# Mutating a minibinder against a DUF2795 domain-containing protein

The target is a DUF2795 domain-containing protein from Burkholderiaceae.

Target sequence: MTASGIPGESIDLQIADVLSEVQFPTNKDALVDAAREAGASNEVLAMLDGMPEQDYIDIESVTRLIGGSFSPGLGI

Starting binder: GKKEKEKKLFKLFIFLIKLGYKRAKENMGSVEDLKEFFKKVLNRFRKLQKRMGIDDPNFEILIYRYMRMILEHYKRIKKERKKEQ

Co-folded model of the target and the binder:
């Protein structure tokens, strides 16, 4: 077995750190700035920079985009 | 307020748990891989809880119960897929 663990785990944890510090409502530039200040990897910065330029009213509006519409993942 | 911070943190960590499940399914991860990710999530939660001054043990209990539900669901899916082949 050459692969172990779940790919993307470090990215997920870094995003959680960023979102835990952000005050809502927010926007893409503020999210990128918060991630940069937190020392996030270039991959995380690129993901955030690729988000639509719009206002994000709450944390769910951001996580829905990052998770690829994960909200119904376990039956809801 | 303290309740708003608890709600945000709870939603964030539920999101992390769901994302780990999704990635395990997509990458054919083992139940053990998902368990290890959940251990990392709990460690991160404890660090954030301490940093934010959120000290309610019930929050950790709720997250742990949700992790257990997802692990049992994943175990069932892995067994059902094996039987279909």
């Amino acid at each position: 077995m050459t692969a172990s663990g779940i790919p993307g785990e470090s990215i997920d944890l870094q995003i959680a750190d960023v979102l835990s510090e952000v005050q809502f409502p927010t926007n893409k530039d503020a999210l990128v700035d918060a991630a940069r200040e937190a020392g996030a990897s270039n991959e995380v910065l690129a993901m955030l920079d690729g988000m639509p330029e719009q206002d994000y009213i709450d944390i769910e509006s951001v996580t829905r985009l990052i998770g690829g519409s994960f909200s119904p993942g376990l039956g809801i | 307020g303290k309740k708003e911070k608890e709600k945000k943190l709870f939603k964030l960590f539920i999101f992390l748990i769901k994302l780990g499940y999704k990635r395990a399914k997509e990458n054919m991860g083992s139940v053990e891989d998902l368990k290890e990710f959940f251990k990392k999530v709990l460690n991160r939660f404890r660090k954030l809880q301490k940093r934010m001054g959120i000290d309610d043990p019930n929050f950790e209990i709720l997250i742990y119960r949700y992790m257990r539900m997802i692990l049992e669901h994943y175990k069932r899916i892995k067994k059902e897929r094996k039987k279909e082949q």

Every structure here is predicted, and every binding outcome is computed from those structures rather than measured.

1. The model suggests that M52H raises affinity for the target. The starting binder has no reliable docked position, whereas this variant does, with H52 on binder helix 2 just reaching target S20 and E21. A polar side chain may suit those neighbors better than methionine, though so light a contact hardly explains the gain. This variant becomes the parent sequence.

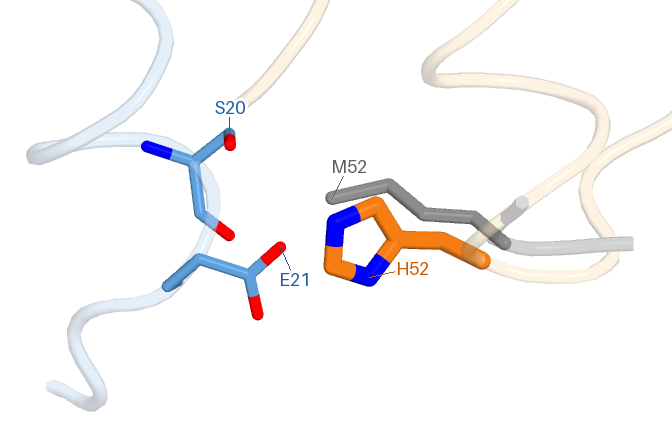
M52H beside target S20 and E21, with the old side chain gray, the new one orange and target residues blue. Only one of the repeated predictions is pictured each time, with dashes for its possible hydrogen bonds; the text counts only contacts that most of the models share.

2. K8Q shifts predicted binding favorably and is carried forward. On binder helix 1, Q8 keeps lysine's hydrogen bonds to the backbone of target L19 and V22 and its packing against F24 and I59, but lets go of S20. Binder K5 now bonds to the backbone of target S20 and V22. A neutral amide probably satisfies the backbone without putting charge against hydrophobic side chains.

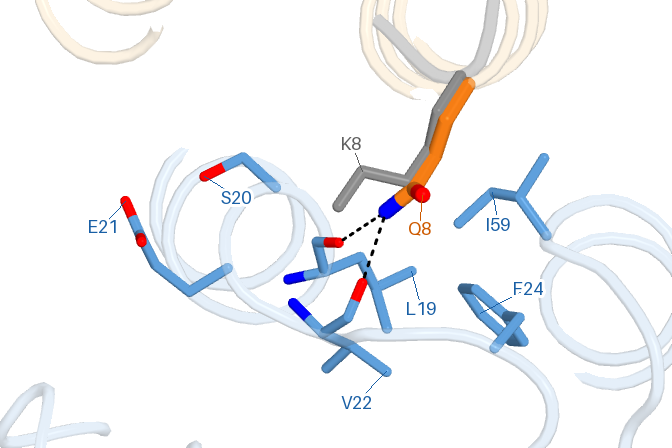
K8Q with target L19, S20, V22, F24 and I59.

3. After R23K, the binder is predicted to bind about as before, and the parent stays. Both helix 1 side chains form a salt bridge with target D12 and lie against I6. Lysine trades packing on G8 and D12 for packing and a backbone hydrogen bond at P7. Keeping the charge pair seems to be enough.

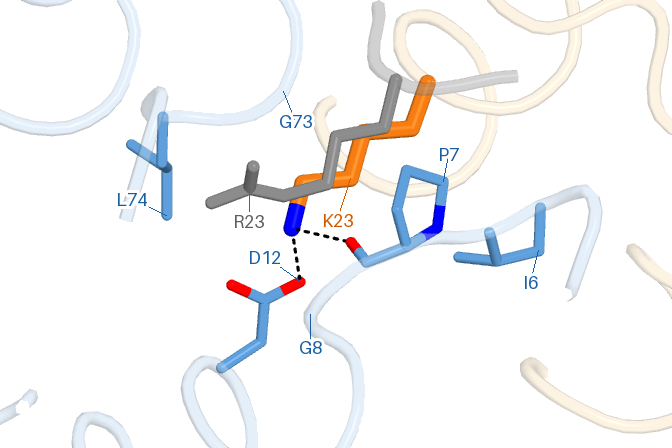
R23K with target I6, P7, G8 and D12.

4. Should the binder carry L48P, its affinity is expected to fall, so L48 stays. Leucine rests against target S20, while proline only grazes E21. Proline also lacks the backbone NH that a helix needs and may distort helix 2. A new contact between binder F45 and target A16 does not compensate.

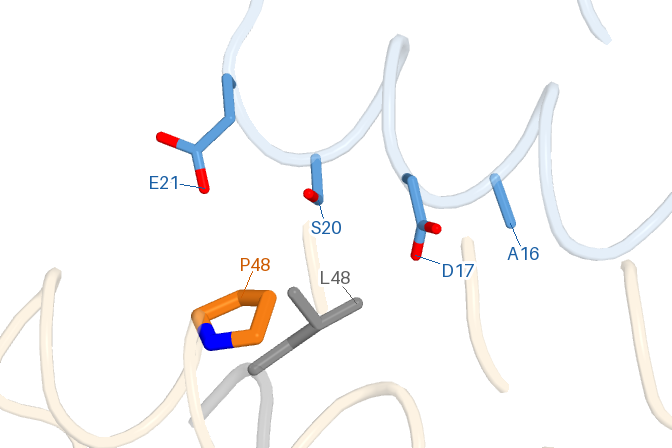
L48P with target A16, D17, S20 and E21.

5. Predicted binding after G29Y is about the same, and the mutation is not kept. In the binder loop after helix 1, glycine skims target G5, whereas tyrosine packs against I6 and P7. Binder N27 loses P7 and R23 loses its packing on target D12, so the ring may simply redistribute contacts.

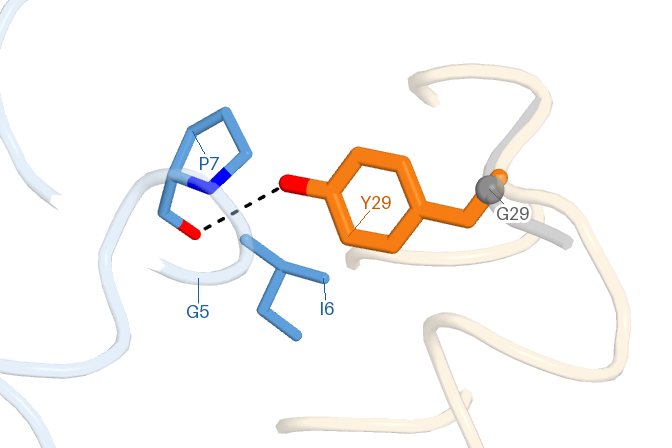
G29Y with target G5, I6 and P7.

6. The model suggests that L12K lowers affinity sharply, and it is dropped. L12, on helix 1, nestles among target A16, L19, S20 and I59; with lysine, the binder no longer docks convincingly. Burying a charge in this largely nonpolar patch, with no acid among those neighbors, is the likely cost.

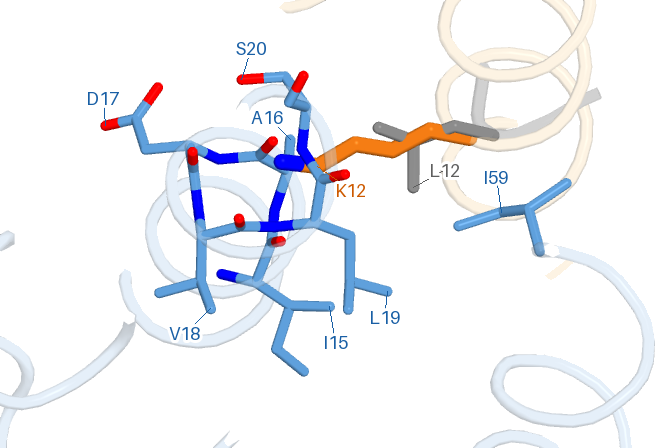
L12K laid onto the earlier design's pose, with target A16, L19, S20 and I59.

7. D33S leaves predicted binding where it was, and the parent stands. On helix 2, aspartate touches target G5 and I6, and serine reaches only G5. The carboxylate has no salt bridge to lose, which may explain the tolerance.

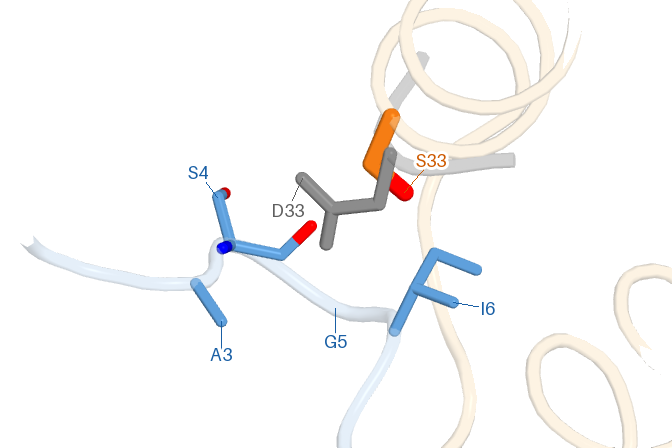
D33S with target G5 and I6.

8. After R23Y+Y66W, the binder is predicted to bind far more loosely, and no dependable complex emerges. Tyrosine cannot reproduce R23's salt bridge with target D12, while Y66, on binder helix 3, has no consistent target contact to lose. Given the tolerance for R23K, the missing charge is a plausible cause, but tryptophan could also disturb the binder's fold. Neither mutation is kept.

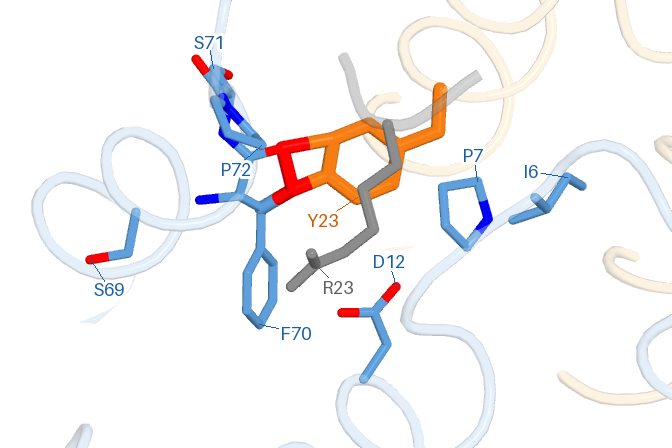
R23Y with target I6, P7, D12 and F70.

9. Should the binder carry L16N+H52N, its affinity is expected to fall steeply, so both are discarded. In the parent, L16 on helix 1 packs against target D12 and A16, and H52 hydrogen-bonds to the backbone of target S20. The variant has no trustworthy binding position. Asparagine is polar and a poor helix former, which could hurt at either site; the two effects cannot be separated.

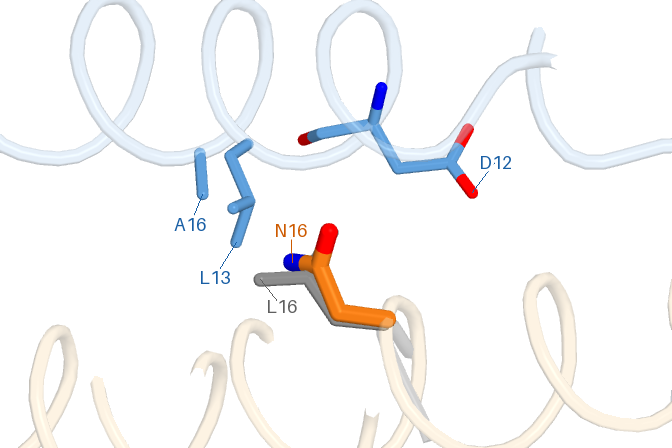
L16N with target D12, L13 and A16.

10. Predicted binding after A24L is weaker, and alanine is retained. This helix 1 alanine sits against target I6, but the larger leucine makes no lasting target contact. Binder R23, N27 and F37 also lose their packing on target G8, P7 and E9, respectively. The extra bulk probably displaces the target's N-terminal segment.

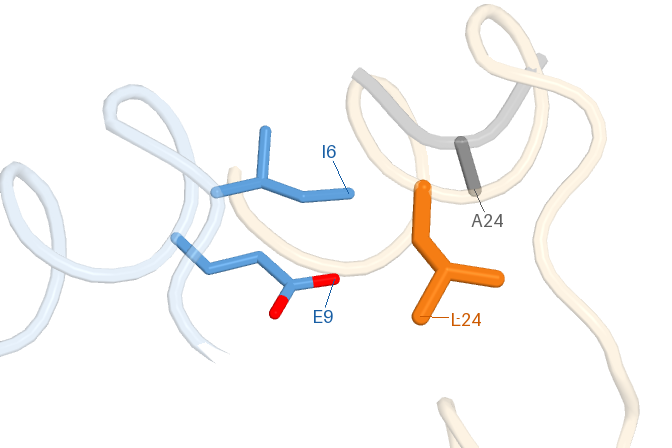
A24L with target I6 and E9.

11. The model suggests that L19K leaves affinity about where it was, so the parent is unchanged. Leucine, on helix 1, packs against target D12 and F70; lysine only brushes D12, I66 and G67, without forming a salt bridge. A new hydrogen bond from binder R23 to the backbone of target P7 may help offset the looser fit.

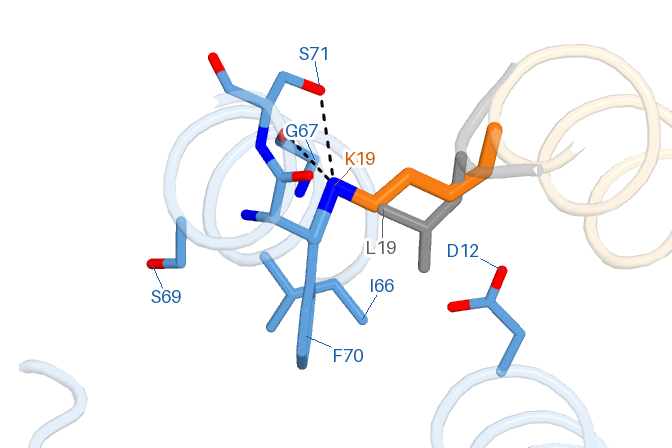
L19K with target D12, I66, G67 and F70.

12. F13W shifts predicted binding unfavorably and is set aside. F13, on helix 1, lightly contacts target A16, and tryptophan loses even that. More tellingly, binder Q8 loses its hydrogen bonds to the backbone of target L19 and V22 and its packing on F24. The larger ring may change how the whole helix sits.

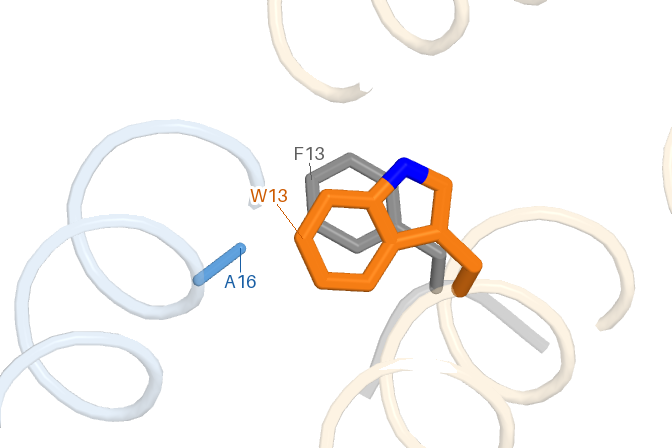
F13W with target A16.

13. After I77R, the binder is expected to bind much as before, and the parent stays. Neither side chain at this helix 3 position engages the target consistently. Binder K5 loses its hydrogen bond to the backbone of target V22, at no apparent cost.

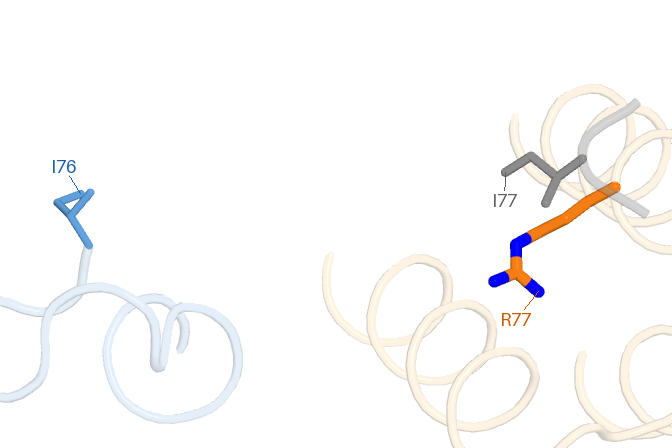
I77R with target I76.

14. Should the binder carry L16V+K18Q, its affinity is expected to rise, and this variant becomes the parent sequence. On helix 1, V16 preserves leucine's packing against target D12 and A16, while Q18 reaches target F70, where lysine had no stable contact. Binder F13 settles onto target A16 and R23 bonds to the backbone of target G8, although H52 loses its bond to target S20. The helix may seat better, but neither mutation can be credited alone.

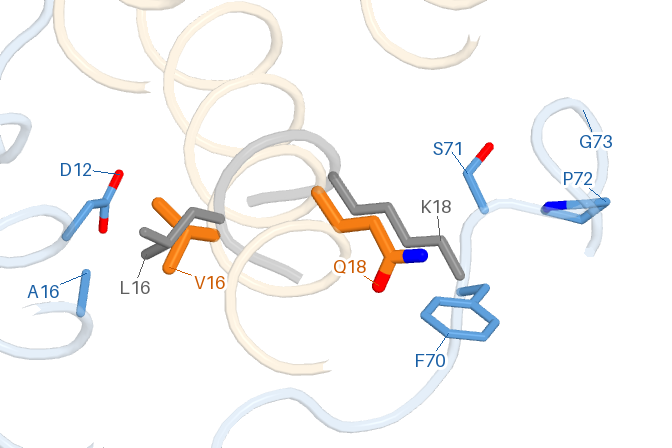
L16V+K18Q with target D12, A16 and F70.

15. Predicted binding after K22M+G29A is stronger, and both mutations join the parent. On helix 1, K22 has no persistent target contact, whereas methionine brushes target F70, S71 and L74. In the loop, A29 adds packing against target I6. Binder N27 picks up target I6 and K40 picks up target L13, while a few contacts go, including H52's hydrogen bond to target E21. Both new side chains offer nonpolar surface to hydrophobic neighbors, though their separate contributions are unknown.

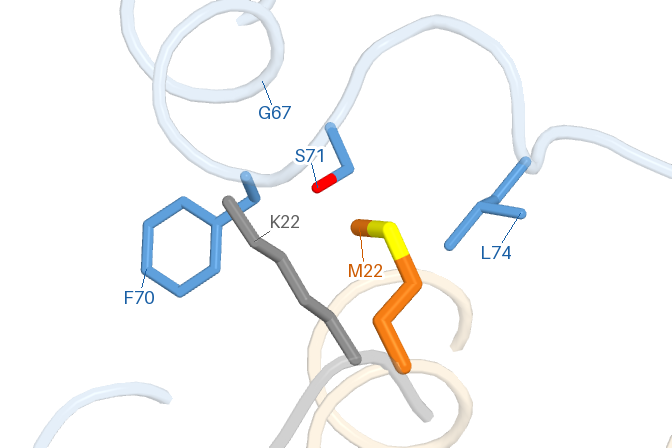
K22M with target G67, F70, S71 and L74.

16. The model suggests that R44M lowers affinity drastically, so arginine stays. R44, on helix 2, forms a salt bridge with target D17, and with methionine the binder finds no reliable placement. Methionine offers length but no charge, which points to this ion pair as an anchor.

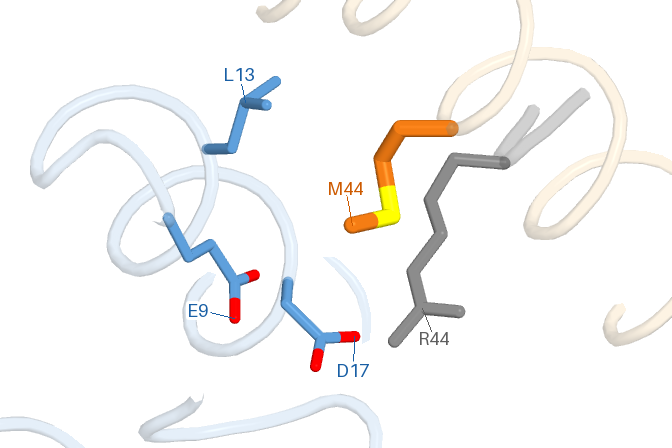
R44M with target E9, L13 and D17.

17. R51Q leaves predicted binding where it was and is not adopted. R51, further along helix 2, packs against target E21 and forms a salt bridge with it; glutamine makes only glancing contact. This ion pair appears dispensable, perhaps because it lies nearer the solvent-exposed edge.

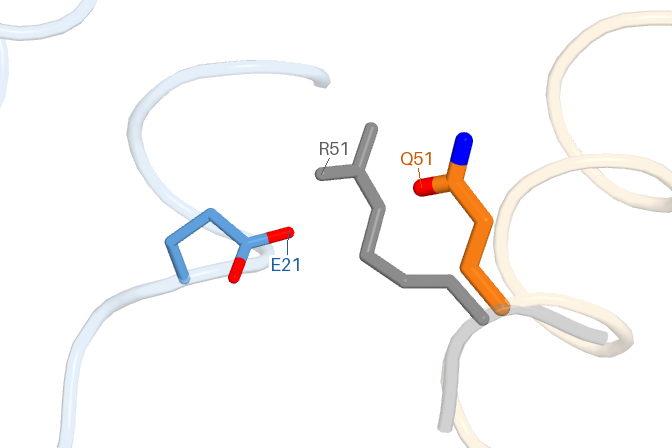
R51Q with target E21.

18. After L19H, the binder is predicted to bind more loosely, and leucine is retained. Histidine keeps the packing on target F70 and hydrogen-bonds to D12, but binder V16 loses target D12 and N27 loses target I6. Since lysine was tolerated here in an earlier parent, polarity alone is an unlikely cause; the rigid ring may fit less easily than a flexible chain.

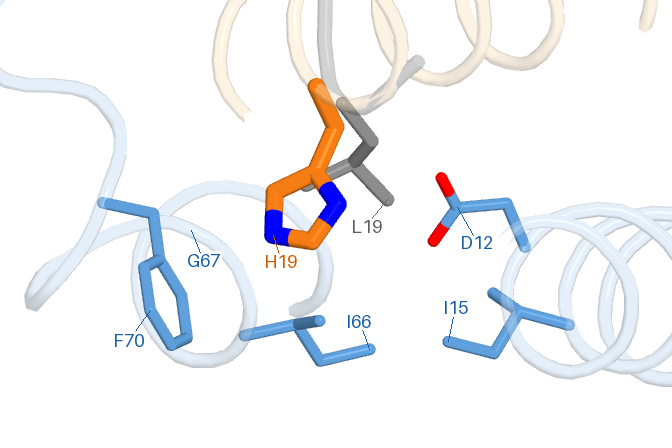
L19H with target D12, I66, G67 and F70.

19. Should the binder carry L34F, its affinity is expected to fall, so the parent stands. Both helix 2 side chains scarcely reach target I6. Binder K40 and R44 gain contacts, but on helix 1, K5, F13 and N27 lose theirs to target V22, A16 and I6, respectively. The ring may shift the two helices against each other, though its own contacts do not explain the result.

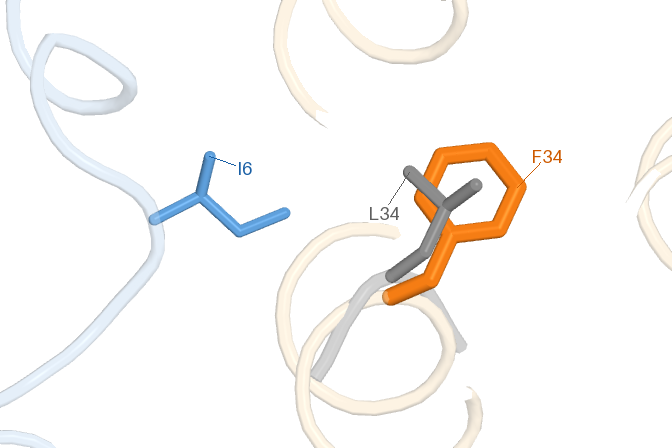
L34F with target I6.

The best design is variant 15, which carries K8Q+L16V+K18Q+K22M+G29A+M52H. It has a confidently modelled interface and is predicted to bind far better than the starting binder.

Final binder: GKKEKEKQLFKLFIFVIQLGYMRAKENMASVEDLKEFFKKVLNRFRKLQKRHGIDDPNFEILIYRYMRMILEHYKRIKKERKKEQ

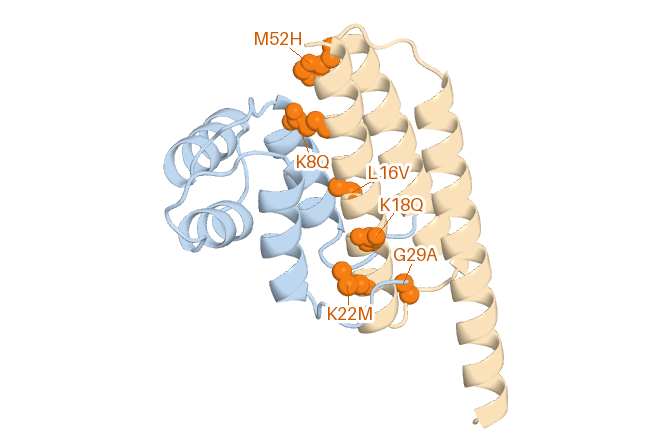
The final complex, with the target pale blue, the binder pale orange and side chains that differ from the start shown as orange spheres.

The predictions favor a binder that lays two helices along the target's E9–E21 helix, with a nonpolar center and positive charges around it. Binder L12 supplies the central hydrophobic contact with target A16, L19, S20 and I59. It is flanked by V16 on target D12 and A16, F15 on target T63, I66 and G67, and F37 on target L13, although F15 and F37 were never varied. At one end, a neutral amide at binder position 8 works with K5 to bond the target backbone from L19 to V22. At the other, small A29 joins N27 against target I6.

Among the charge pairs, binder R44 with target D17 has the clearest support, and position 23 accepts arginine or lysine opposite target D12. Binder K11 and K40 pair with target E60 and E9 but are untested, while R51 can give up its charge. Q18, M22 and H52 arrive in improved variants, yet none holds a firm target contact in the final model.

The predictions argue against a charge at binder position 12, loss of the charge at 44, proline at 48, histidine at 19, and bulkier side chains at 13, 24 and 34, where the disruption shows up mostly in other residues' contacts.